The target is a bacterial DUF6916 domain-containing protein, possibly a single domain of it.

Target sequence: MTRLPDYKAFKNNLNSTFTVRPDDGKAIDLELIEVKDLRQDTGQEQQPFSLIFMQKNKDVLLPQQMHELKHEKLGAFQILMVPITPEKDSFIYEVIFN

Starting antibody Fv, with heavy (HC) and light (LC) chains each numbered sequentially: VH: QVQLQHSGGGLEQPGGSLRISCAASGFNVSNYSMSWVRQAPGKGLQWVSTISSIRGTIHYADSVRGRFTVSRDTSKNMVYLQMNSLRVEDTALYYCVKHNSLSDFWGQGTLVTVSS VL: DIQMTQSPATLSVSPGETVTLSCRASQSEIILIAWYRHKAGQAPMILVSGIYLQTSGAPARFSGSGYGTEFTLTITSLQSEDFAVYYCLQLYSHEGTFGQGTKVEVK

Predicted complex (target, then binder):
């Protein structure tokens, strides 16, 4: 069972490329453009954080669901990706770890 | 715990200016999208402006673009809406909203009345 | 801007009924839609985000669905707190648009 990367793992790989392969399609490149620490002042013991991924190729929108991401350093793992308001030339996805 | 405290509402004349504020506690305003949403008396909800969590980009509804300015002060954990060239149709209860793709939190709102 | 048209404008129903509220977009490329319940004197409450995803803290009786330009909110077994105004919100191209609302009232 592969563990999910933690906040520091993603932070150390900011601006790197991840890939997702839809069930019957070509691999889609996603750039990790933001990693945000969501811990605040309440003494939270969990490490809540969020990620923003950018997909420049707008041929295929990844639906809101669990997707398997692959990364040269972080390996393979599954996370829930939520498409959010797109940019003019890219799709944007948010991932939230509670 | 998450809280959004409104201030700065009140009565103003058409053509005037007013700044309303939203003080956040329990989270950093820079880590979430922060929006202003308003509701005029007897009307539905209307989105006004957003400071996006993504690179801090700022967006306005067409009806307020050029007249309203949204901003934030991360050192004070505040969000502001500067409203210039006020019109009667700007009369509304203004909500400050913290949000991301999975959840949101709304303040109690502050009333802005524009009348001569 | 994208327009969001909700139907019906008003729905008169009894507690315990199952209802479906509709929201139609003027354009077919809606990526994210959310549903809100707004009771008088309270802040709006988000019920569904991202078309299908039930939000944290939202009761299980609320579910969203959608395809193309047609989106729905289904409320199973209406409770007393569900008599309120419901709004759909679309988020596309950095601007939000609320529908005009559907009032759900007790028969």
């Amino acid at each position: 069972m592969t563990r999910l990367p933690d906040y520091k793992a993603f932070k150390n790989n900011l601006n790197s490329t991840f890939t997702v392969r839809p069930d019957d399609g070509k691999a889609i490149d996603l750039e990790l453009i933001e990693v945000k620490d969501l811990r605040q002042d309440t003494g939270q013991e969990q490490q809540p954080f969020s990620l923003i991924f950018m997909q420049k190729n707008k041929d295929v929108l990844l639906p809101q669901q669990m997707h398997e991401l692959k990364h040269e350093k972080l390996g393979a793992f599954q996370i829930l990706m939520v498409p959010i308001t797109p940019e003019k030339d890219s799709f944007i996805y948010e991932v939230i770890f509670n | 715990q998450v809280q959004l405290q409104h201030s700065g509402g009140g009565l103003e004349q058409p053509g005037g200016s007013l700044r309303i504020s939203c003080a956040a506690s329990g989270f950093n305003v820079s880590n979430y999208s922060m929006s202003w949403v308003r509701q005029a008396p007897g009307k539905g909800l209307q989105w006004v402006s957003t400071i996006s969590s993504i690179r801090g980009t700022i967006h306005y509804a067409d009806s307020v673009r050029g007249r309203f300015t949204v901003s934030r002060d991360t050192s004070k954990n505040m969000v502001y809406l500067q409203m210039n060239s006020l019109r009667v149709e700007d009369t509304a209860l203004y909500y400050c909203v913290k949000h991301n793709s999975l959840s949101d939190f709304w303040g109690q709102g502050t009333l802005v009345t524009v009348s001569s | 801007d994208i327009q969001m048209t909700q139907s019906p404008a008003t729905l008169s129903v009894s507690p315990g009924e199952t209802v479906t509220l509709s929201c139609r977009a003027s354009q077919s490329e809606i990526i994210l839609i959310a549903w809100y319940r707004h009771k008088a004197g309270q802040a709006p409450m988000i019920l569904v985000s991202g078309i299908y995803l039930q939000t944290s803290g939202a009761p299980a009786r609320f579910s969203g669905s959608g395809y193309g330009t047609e989106f729905t909110l289904t409320i199973t077994s209406l409770q007393s707190e569900d008599f309120a105004v419901y709004y759909c919100l679309q988020l596309y191209s950095h601007e939000g648009t609320f529908g005009q609302g559907t009032k759900v009232e007790v028969k």

All structures and outcomes here are computed rather than measured, with each change judged by the quality of its predicted interface.

## Trial 1

Four substitutions enter the starting design together: HC p.Asn31Tyr, p.Ser101Ile and p.Leu102Thr, and LC p.Ile31Val. HC Asn31 hydrogen-bonds to the backbone of target Asp37 and lies against Leu38. In CDR-H3, Ser101 rests on target Val82 and hydrogen-bonds to Glu94 through both backbone and side chain, while Leu102 covers target Ile96. LC Ile31 contacts target Pro83 and Pro86.

Computed binding goes down sharply, and the starting design is kept. The variant has no reliable placement on the target. Removing polar anchors while shrinking hydrophobic side chains could explain this, but the individual effects cannot be separated.

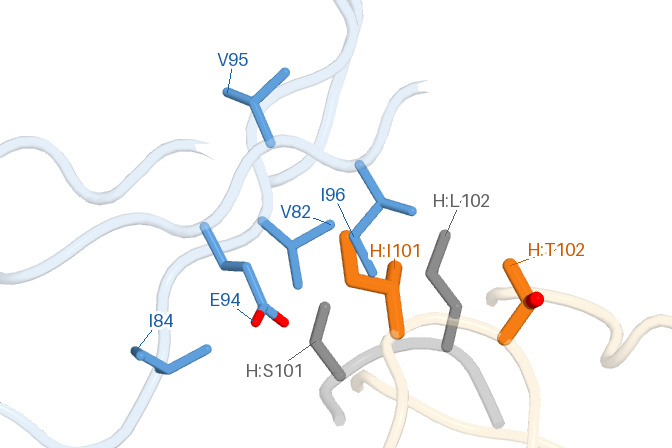
HC p.Ser101Ile and p.Leu102Thr, overlaid on the earlier pose near target Val82, Glu94 and Ile96, with old side chains gray, new ones orange and target residues blue. The close-ups each come from a single predicted structure, whose polar contacts are dashed; a bond that most other predictions lack is treated as absent in the text.

## Trial 2

LC p.Gly50Val and p.Leu53Phe alter CDR-L2, where both original residues only graze target Gln64.

The predicted effect is negative, so neither is retained. LC Val50 reaches target Pro83 and LC Phe53 lies against Gln64. In CDR-H2, however, Arg55 loses its salt bridge to target Glu87, and Ile54 trades target Ile84 for Ile92. The extra bulk may shift the whole antibody, adding local packing at a cost elsewhere.

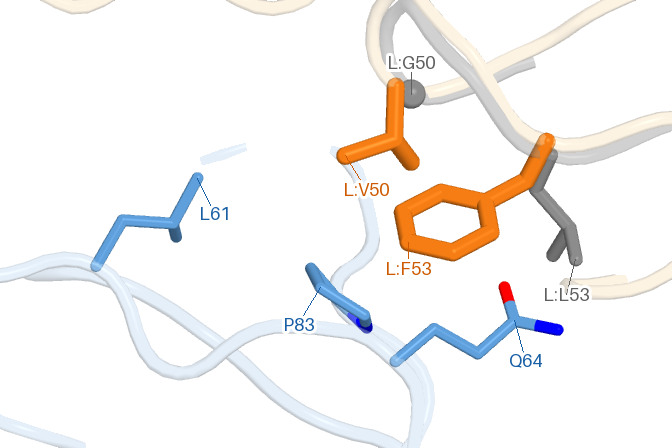
LC p.Gly50Val and p.Leu53Phe near target Leu61, Gln64 and Pro83, with the old binder overlaid on the new pose.

## Trial 3

HC p.Tyr32His changes a CDR-H1 ring that rests on target Leu38.

The result is a predicted loss, and tyrosine stays. The complex cannot be modelled with confidence. A smaller, more polar ring probably offers a poorer surface to the leucine.

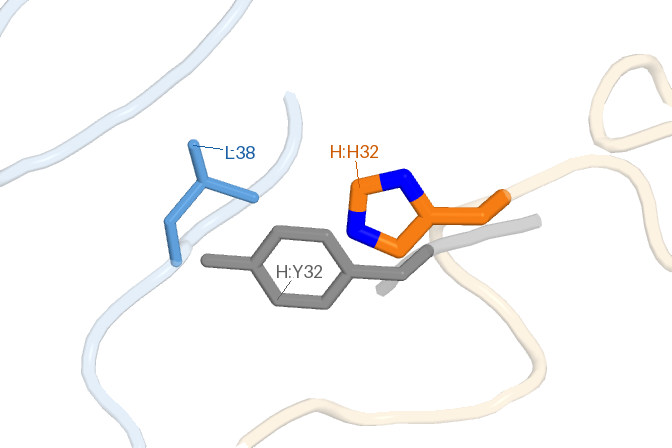
HC p.Tyr32His beside target Leu38.

## Trial 4

HC p.Ser101Asp replaces only the serine that contacts target Val82 and hydrogen-bonds to Glu94.

Computed binding falls steeply, and the substitution is discarded. No dependable pose emerges. Aspartate cannot ordinarily donate the hydroxyl's hydrogen bond, and it would put a negative charge beside target Glu94. The site appears to suit a small, neutral donor.

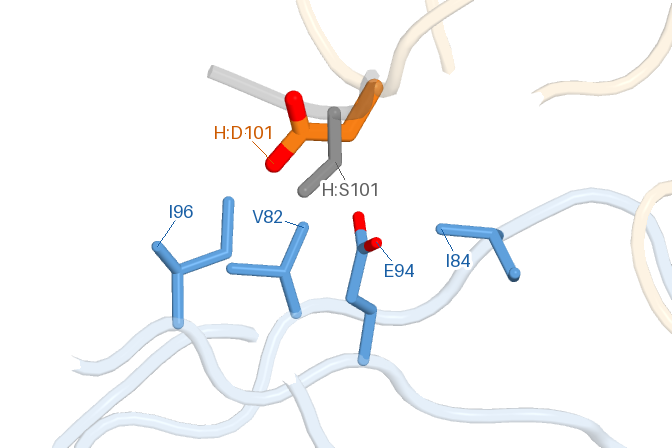
HC p.Ser101Asp among target Val82, Ile84, Glu94 and Ile96.

## Trial 5

LC p.Ser93Asp falls in CDR-L3, at a serine in marginal contact with target Thr85 and Pro86.

This brings a predicted gain, and the variant becomes the best design so far. LC Asp93 forms a main-chain hydrogen bond with the backbone of target Pro86. LC Leu32, Leu53 and Tyr92 gain packing on target Pro86, Gln64 and Glu87, respectively, although HC Asn100 and Leu102 leave target Ile96. Because the new bond uses backbone atoms, aspartate probably helps indirectly by seating CDR-L3 against this target loop.

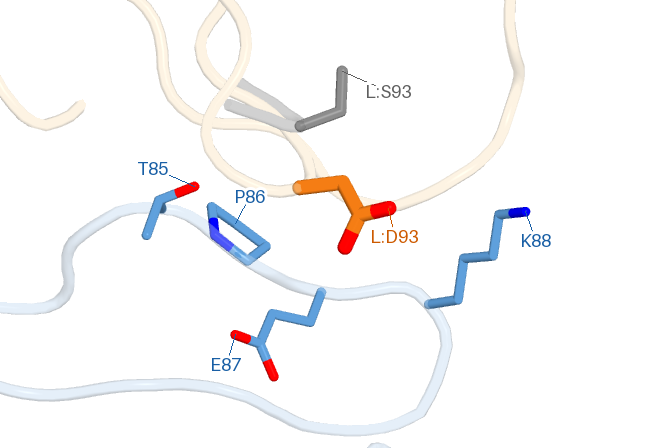
LC p.Ser93Asp beside the target loop from Thr85 to Lys88.

## Trial 6

HC p.Gly26Phe is paired with LC p.Leu32Met. The glycine, in CDR-H1, just reaches target Gln40, while the CDR-L1 leucine lies across target Pro83, Ile84 and Pro86.

Computed binding goes up, and both are carried forward. HC Phe26 still only skims target Gln40, and LC Met32 retains just Ile84. Elsewhere, LC Ile51 settles onto target Leu61 and Pro83, and LC Asp93 onto Lys88. HC Ile54 leaves target Ile84, and LC His94 loses a backbone hydrogen bond to Thr85. The substituted residues' own contacts do not explain the gain, which may reflect repacking around them.

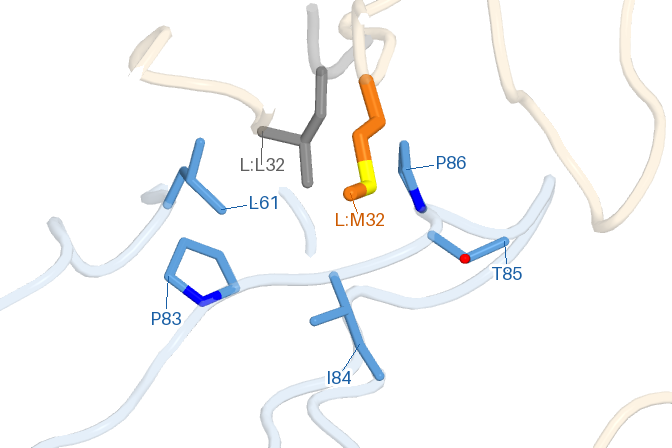
LC p.Leu32Met near target Pro83, Ile84 and Pro86.

## Trial 7

HC p.Ser53Ala, p.Ile54Val and p.Asp104Glu accompany LC p.Met32Leu, which restores the original residue. In CDR-H2, Ser53 hydrogen-bonds to target Lys36 through backbone and side chain, and Ile54 contacts target Ile52. HC Asp104 has no consistent partner, and LC Met32 rests on target Ile84.

The predicted effect is positive, making this the best design so far. HC Ala53 keeps the backbone bond to target Lys36, HC Val54 touches both Ile52 and Ile92, and LC Leu32 covers Ile84 and Thr85. HC Glu104 remains unengaged. HC Ser101 gains packing on target Val82 and Glu94, and HC Leu102 moves from Val82 to Ile96, while LC Asp93 loses its packing on Lys88. Smaller CDR-H2 side chains may fit the target's strands more closely, though no single substitution can be credited.

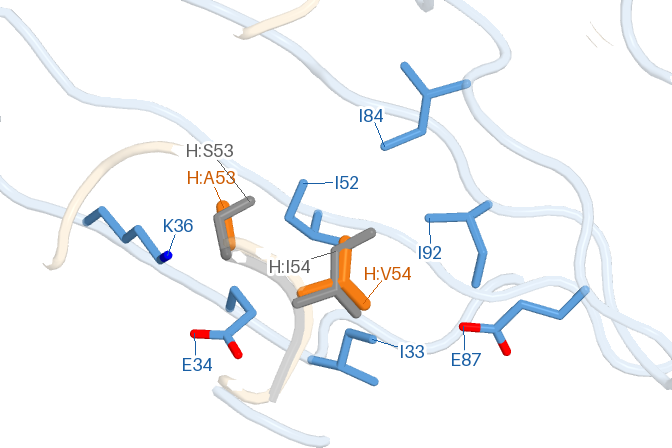
HC p.Ile54Val and p.Ser53Ala near target Lys36, Ile52 and Ile92.

## Trial 8

This trial combines HC p.Phe27Asp and p.Ser101Arg with LC p.Thr55Asn and p.Tyr92Leu. HC Phe27 lies against target Asp41, and HC Ser101 engages Val82 and Glu94. LC Thr55 brushes target Gln64, and LC Tyr92 covers Pro86 and Glu87.

A large predicted loss follows, and the set is rejected. HC Arg101 contacts target Ile96 instead of bonding to Glu94, and HC Leu102 loses Ile96. HC Asp27 only grazes target Gln40, LC Asn55 has no steady partner, and LC Leu92 keeps only Pro86. LC Asp93 and His94 lose their backbone bonds to target Thr85. Despite its complementary charge, arginine may be too long for the serine's site, although the other changes could also contribute.

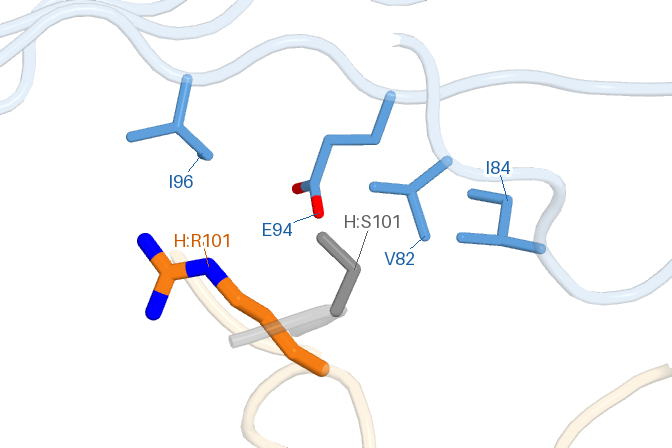
HC p.Ser101Arg near target Val82, Glu94 and Ile96.

## Trial 9

HC p.Phe26Asn and p.Arg55Lys are tested together. Phe26 only skirts target Asp41. Arg55 rests on target Ile33, hydrogen-bonds through its backbone to Glu34 and forms a salt bridge with Glu87.

Computed binding drops markedly, so neither is kept. HC Asn26 remains peripheral. HC Lys55 preserves the bond to target Glu34 and adds one to the Ile33 backbone, but the salt bridge disappears. LC Ile51 also loses target Leu61, Pro83 and Pro86. Arginine's reach and broad guanidinium group may matter beyond its charge, though an effect of HC position 26 cannot be excluded.

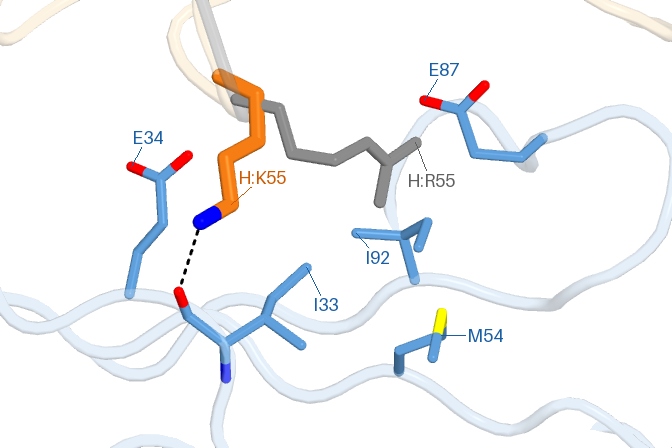
HC p.Arg55Lys near target Ile33, Glu34 and Glu87.

## Trial 10

HC p.Asn28Asp changes a CDR-H1 residue whose backbone hydrogen-bonds to target Asp41, in a helical segment.

The predicted effect is neutral, and asparagine is retained. HC Asp28 makes no persistent contact, while HC Asn31 gains packing on target Lys36. The lost bond seems dispensable or is offset by this new contact.

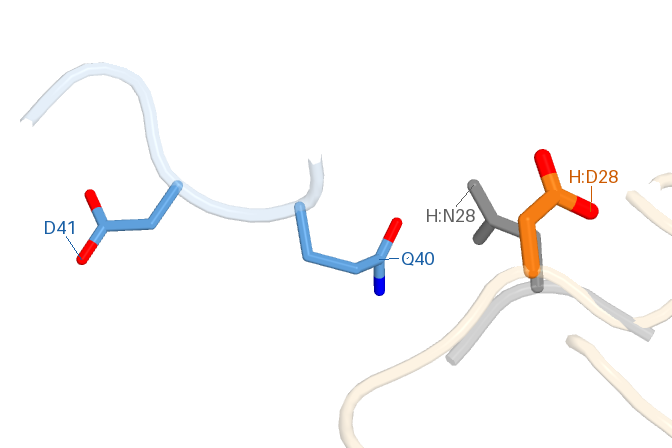
HC p.Asn28Asp beside target Gln40 and Asp41.

## Trial 11

The substitutions are HC p.Phe27Asp, p.Asn31Gly and p.Arg55Asn, with LC p.Leu32Arg. HC Phe27 contacts target Asp41, HC Asn31 engages Asp37 and Leu38, and HC Arg55 links Ile33, Glu34 and Glu87. LC Leu32 sits on target Ile84 and Thr85.

The predicted effect is strongly negative, and none is adopted. The variant's position on the target is uncertain. It gives up the side chains behind a hydrogen bond and the salt bridge, and brings charge toward hydrophobic target Ile84. Any of these could contribute.

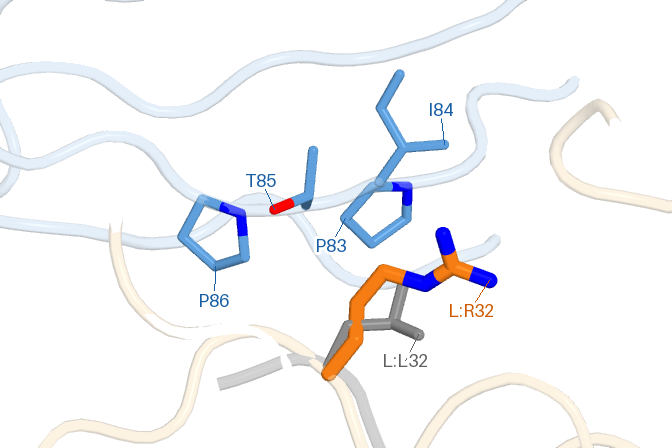
LC p.Leu32Arg, overlaid on the earlier pose near target Ile84 and Thr85.

## Trial 12

HC p.Tyr32Ala and p.Asn100Gln join LC p.Leu32Gln and p.Ile51Asn. HC Tyr32 now rests on target Asp41, and HC Asn100 lightly touches Glu94 and Ile96. LC Leu32 covers target Ile84 and Thr85, while LC Ile51 spans Leu61, Pro83 and Pro86.

The combination gives a large predicted loss and is set aside. No trustworthy arrangement of the complex is obtained. Polar amides probably match the target's leucine, isoleucine and prolines poorly, and removing the HC Tyr32 ring may add to the cost.

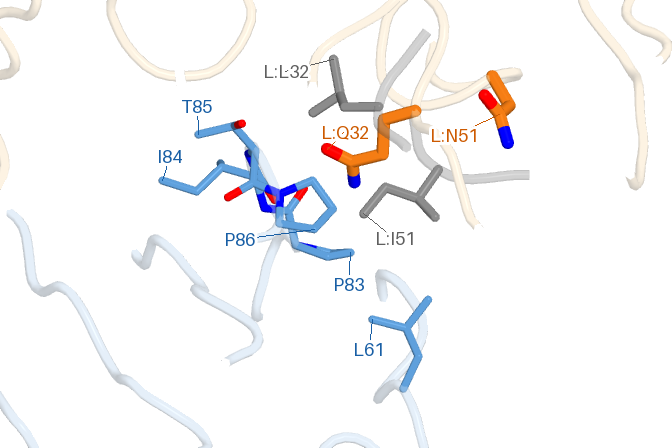
LC p.Leu32Gln and p.Ile51Asn, overlaid on the earlier pose near target Leu61, Pro83, Ile84 and Pro86.

## Trial 13

HC p.Phe26Tyr, p.Asn28Leu and p.Asn100Trp are combined with LC p.Tyr92Trp. HC Phe26 grazes target Asp41, to which HC Asn28 makes a backbone bond. HC Asn100 skims target Glu94 and Ile96, and LC Tyr92 lies on Pro86 and Glu87.

Computed binding goes down substantially, leaving the best design so far unchanged. HC Tyr26 stays marginal, HC Leu28 meets target Gln40, and LC Trp92 shifts to Lys88. HC Trp100 takes up target Ile96, while HC Leu102 loses that contact and HC Ser101 loses its side-chain bond to Glu94. The larger rings may crowd out existing interactions, outweighing new packing by LC Leu32 on target Pro83 and Pro86.

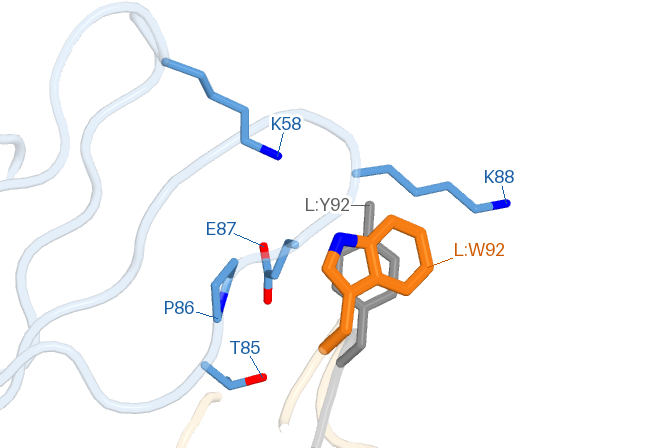
LC p.Tyr92Trp near target Pro86, Glu87 and Lys88.

## Trial 14

HC p.Leu102His and LC p.Tyr92Gln alter the third CDR of each chain. The leucine contacts target Ile96, and the tyrosine covers target Pro86 and Glu87.

The predicted loss is large, and both are dropped. HC His102 still touches target Ile96, but LC Gln92 finds no stable partner. LC Ile30 leaves target Phe91, LC Ile51 leaves Pro86, and LC Asp93 loses its backbone bond to Thr85. This pattern suggests that the tyrosine helps hold the light chain against the loop, although histidine's effect is not isolated.

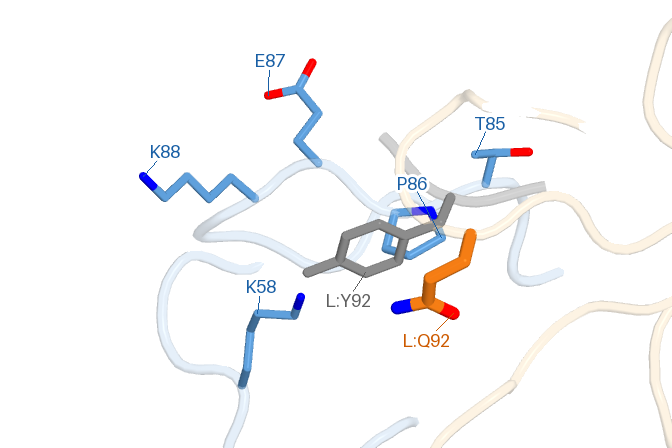
LC p.Tyr92Gln near target Pro86 and Glu87.

## Trial 15

LC p.Thr55Ser removes a methyl group from a CDR-L2 residue that scarcely reaches target Gln64.

Computed binding is essentially unchanged, and threonine stays. LC Ser55 has no lasting contact, and HC Asn31 picks up target Lys36. The original contact probably contributes little.

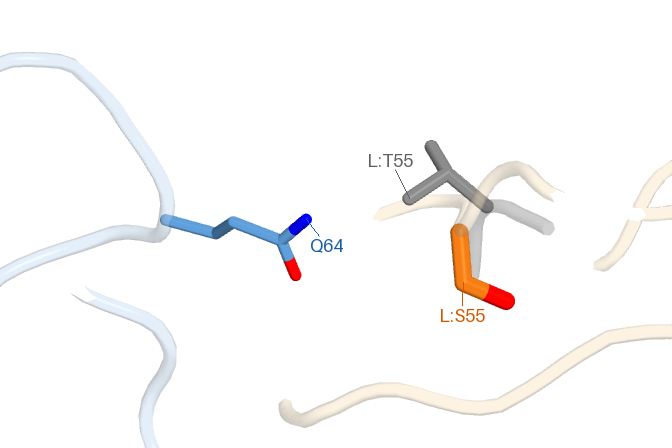
LC p.Thr55Ser beside target Gln64.

## Final design

The overall best comes from trial 7, with a confidently modelled interface and a large predicted gain over the start. It carries HC p.Gly26Phe, p.Ser53Ala, p.Ile54Val and p.Asp104Glu, and LC p.Ser93Asp.

Final sequence: VH: QVQLQHSGGGLEQPGGSLRISCAASFFNVSNYSMSWVRQAPGKGLQWVSTISAVRGTIHYADSVRGRFTVSRDTSKNMVYLQMNSLRVEDTALYYCVKHNSLSEFWGQGTLVTVSS VL: DIQMTQSPATLSVSPGETVTLSCRASQSEIILIAWYRHKAGQAPMILVSGIYLQTSGAPARFSGSGYGTEFTLTITSLQSEDFAVYYCLQLYDHEGTFGQGTKVEVK

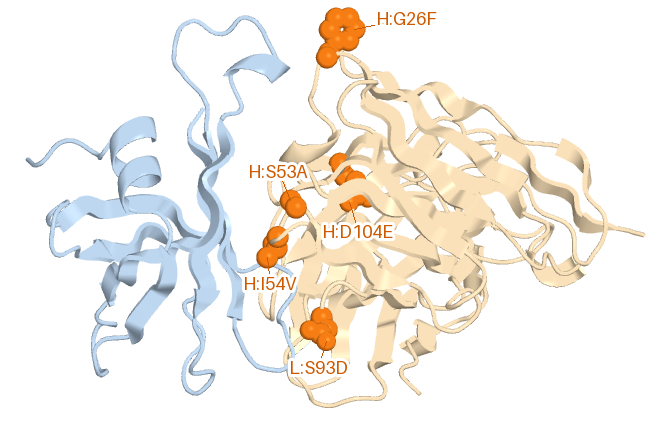
The whole final complex, with the target pale blue, the binder pale orange and side chains that differ from the start as orange spheres.

## What the target wants from a binder

On the target's strands, the predictions favor a small hydrogen-bond donor, serine, at HC 101 facing Glu94, with HC Leu102 covering target Ile96. Compact HC Ala53 and Val54 suit target Lys36, Ile52 and Ile92, and HC Arg55 supplies the salt bridge to target Glu87. In CDR-H1, they favor keeping Asn31 against target Asp37 and Leu38, and aromatic Phe27 and Tyr32 beside target Asp41.

Around target Pro83 to Lys88, they favor aliphatic LC Leu32 and Ile51, tyrosine at LC 92, and aspartate at LC 93, which joins LC His94 in hydrogen-bonding to the loop. HC 28 and LC 55 tolerate the conservative substitutions tested.

The clearest changes to avoid are aspartate at HC 101 and histidine at HC 32, each a predicted loss on its own. Combined substitutions also argue, less directly, against bulk at HC 100 and 101, LC 50 and LC 53, polar residues at LC 32 and 51, and replacing HC Arg55 or LC Tyr92.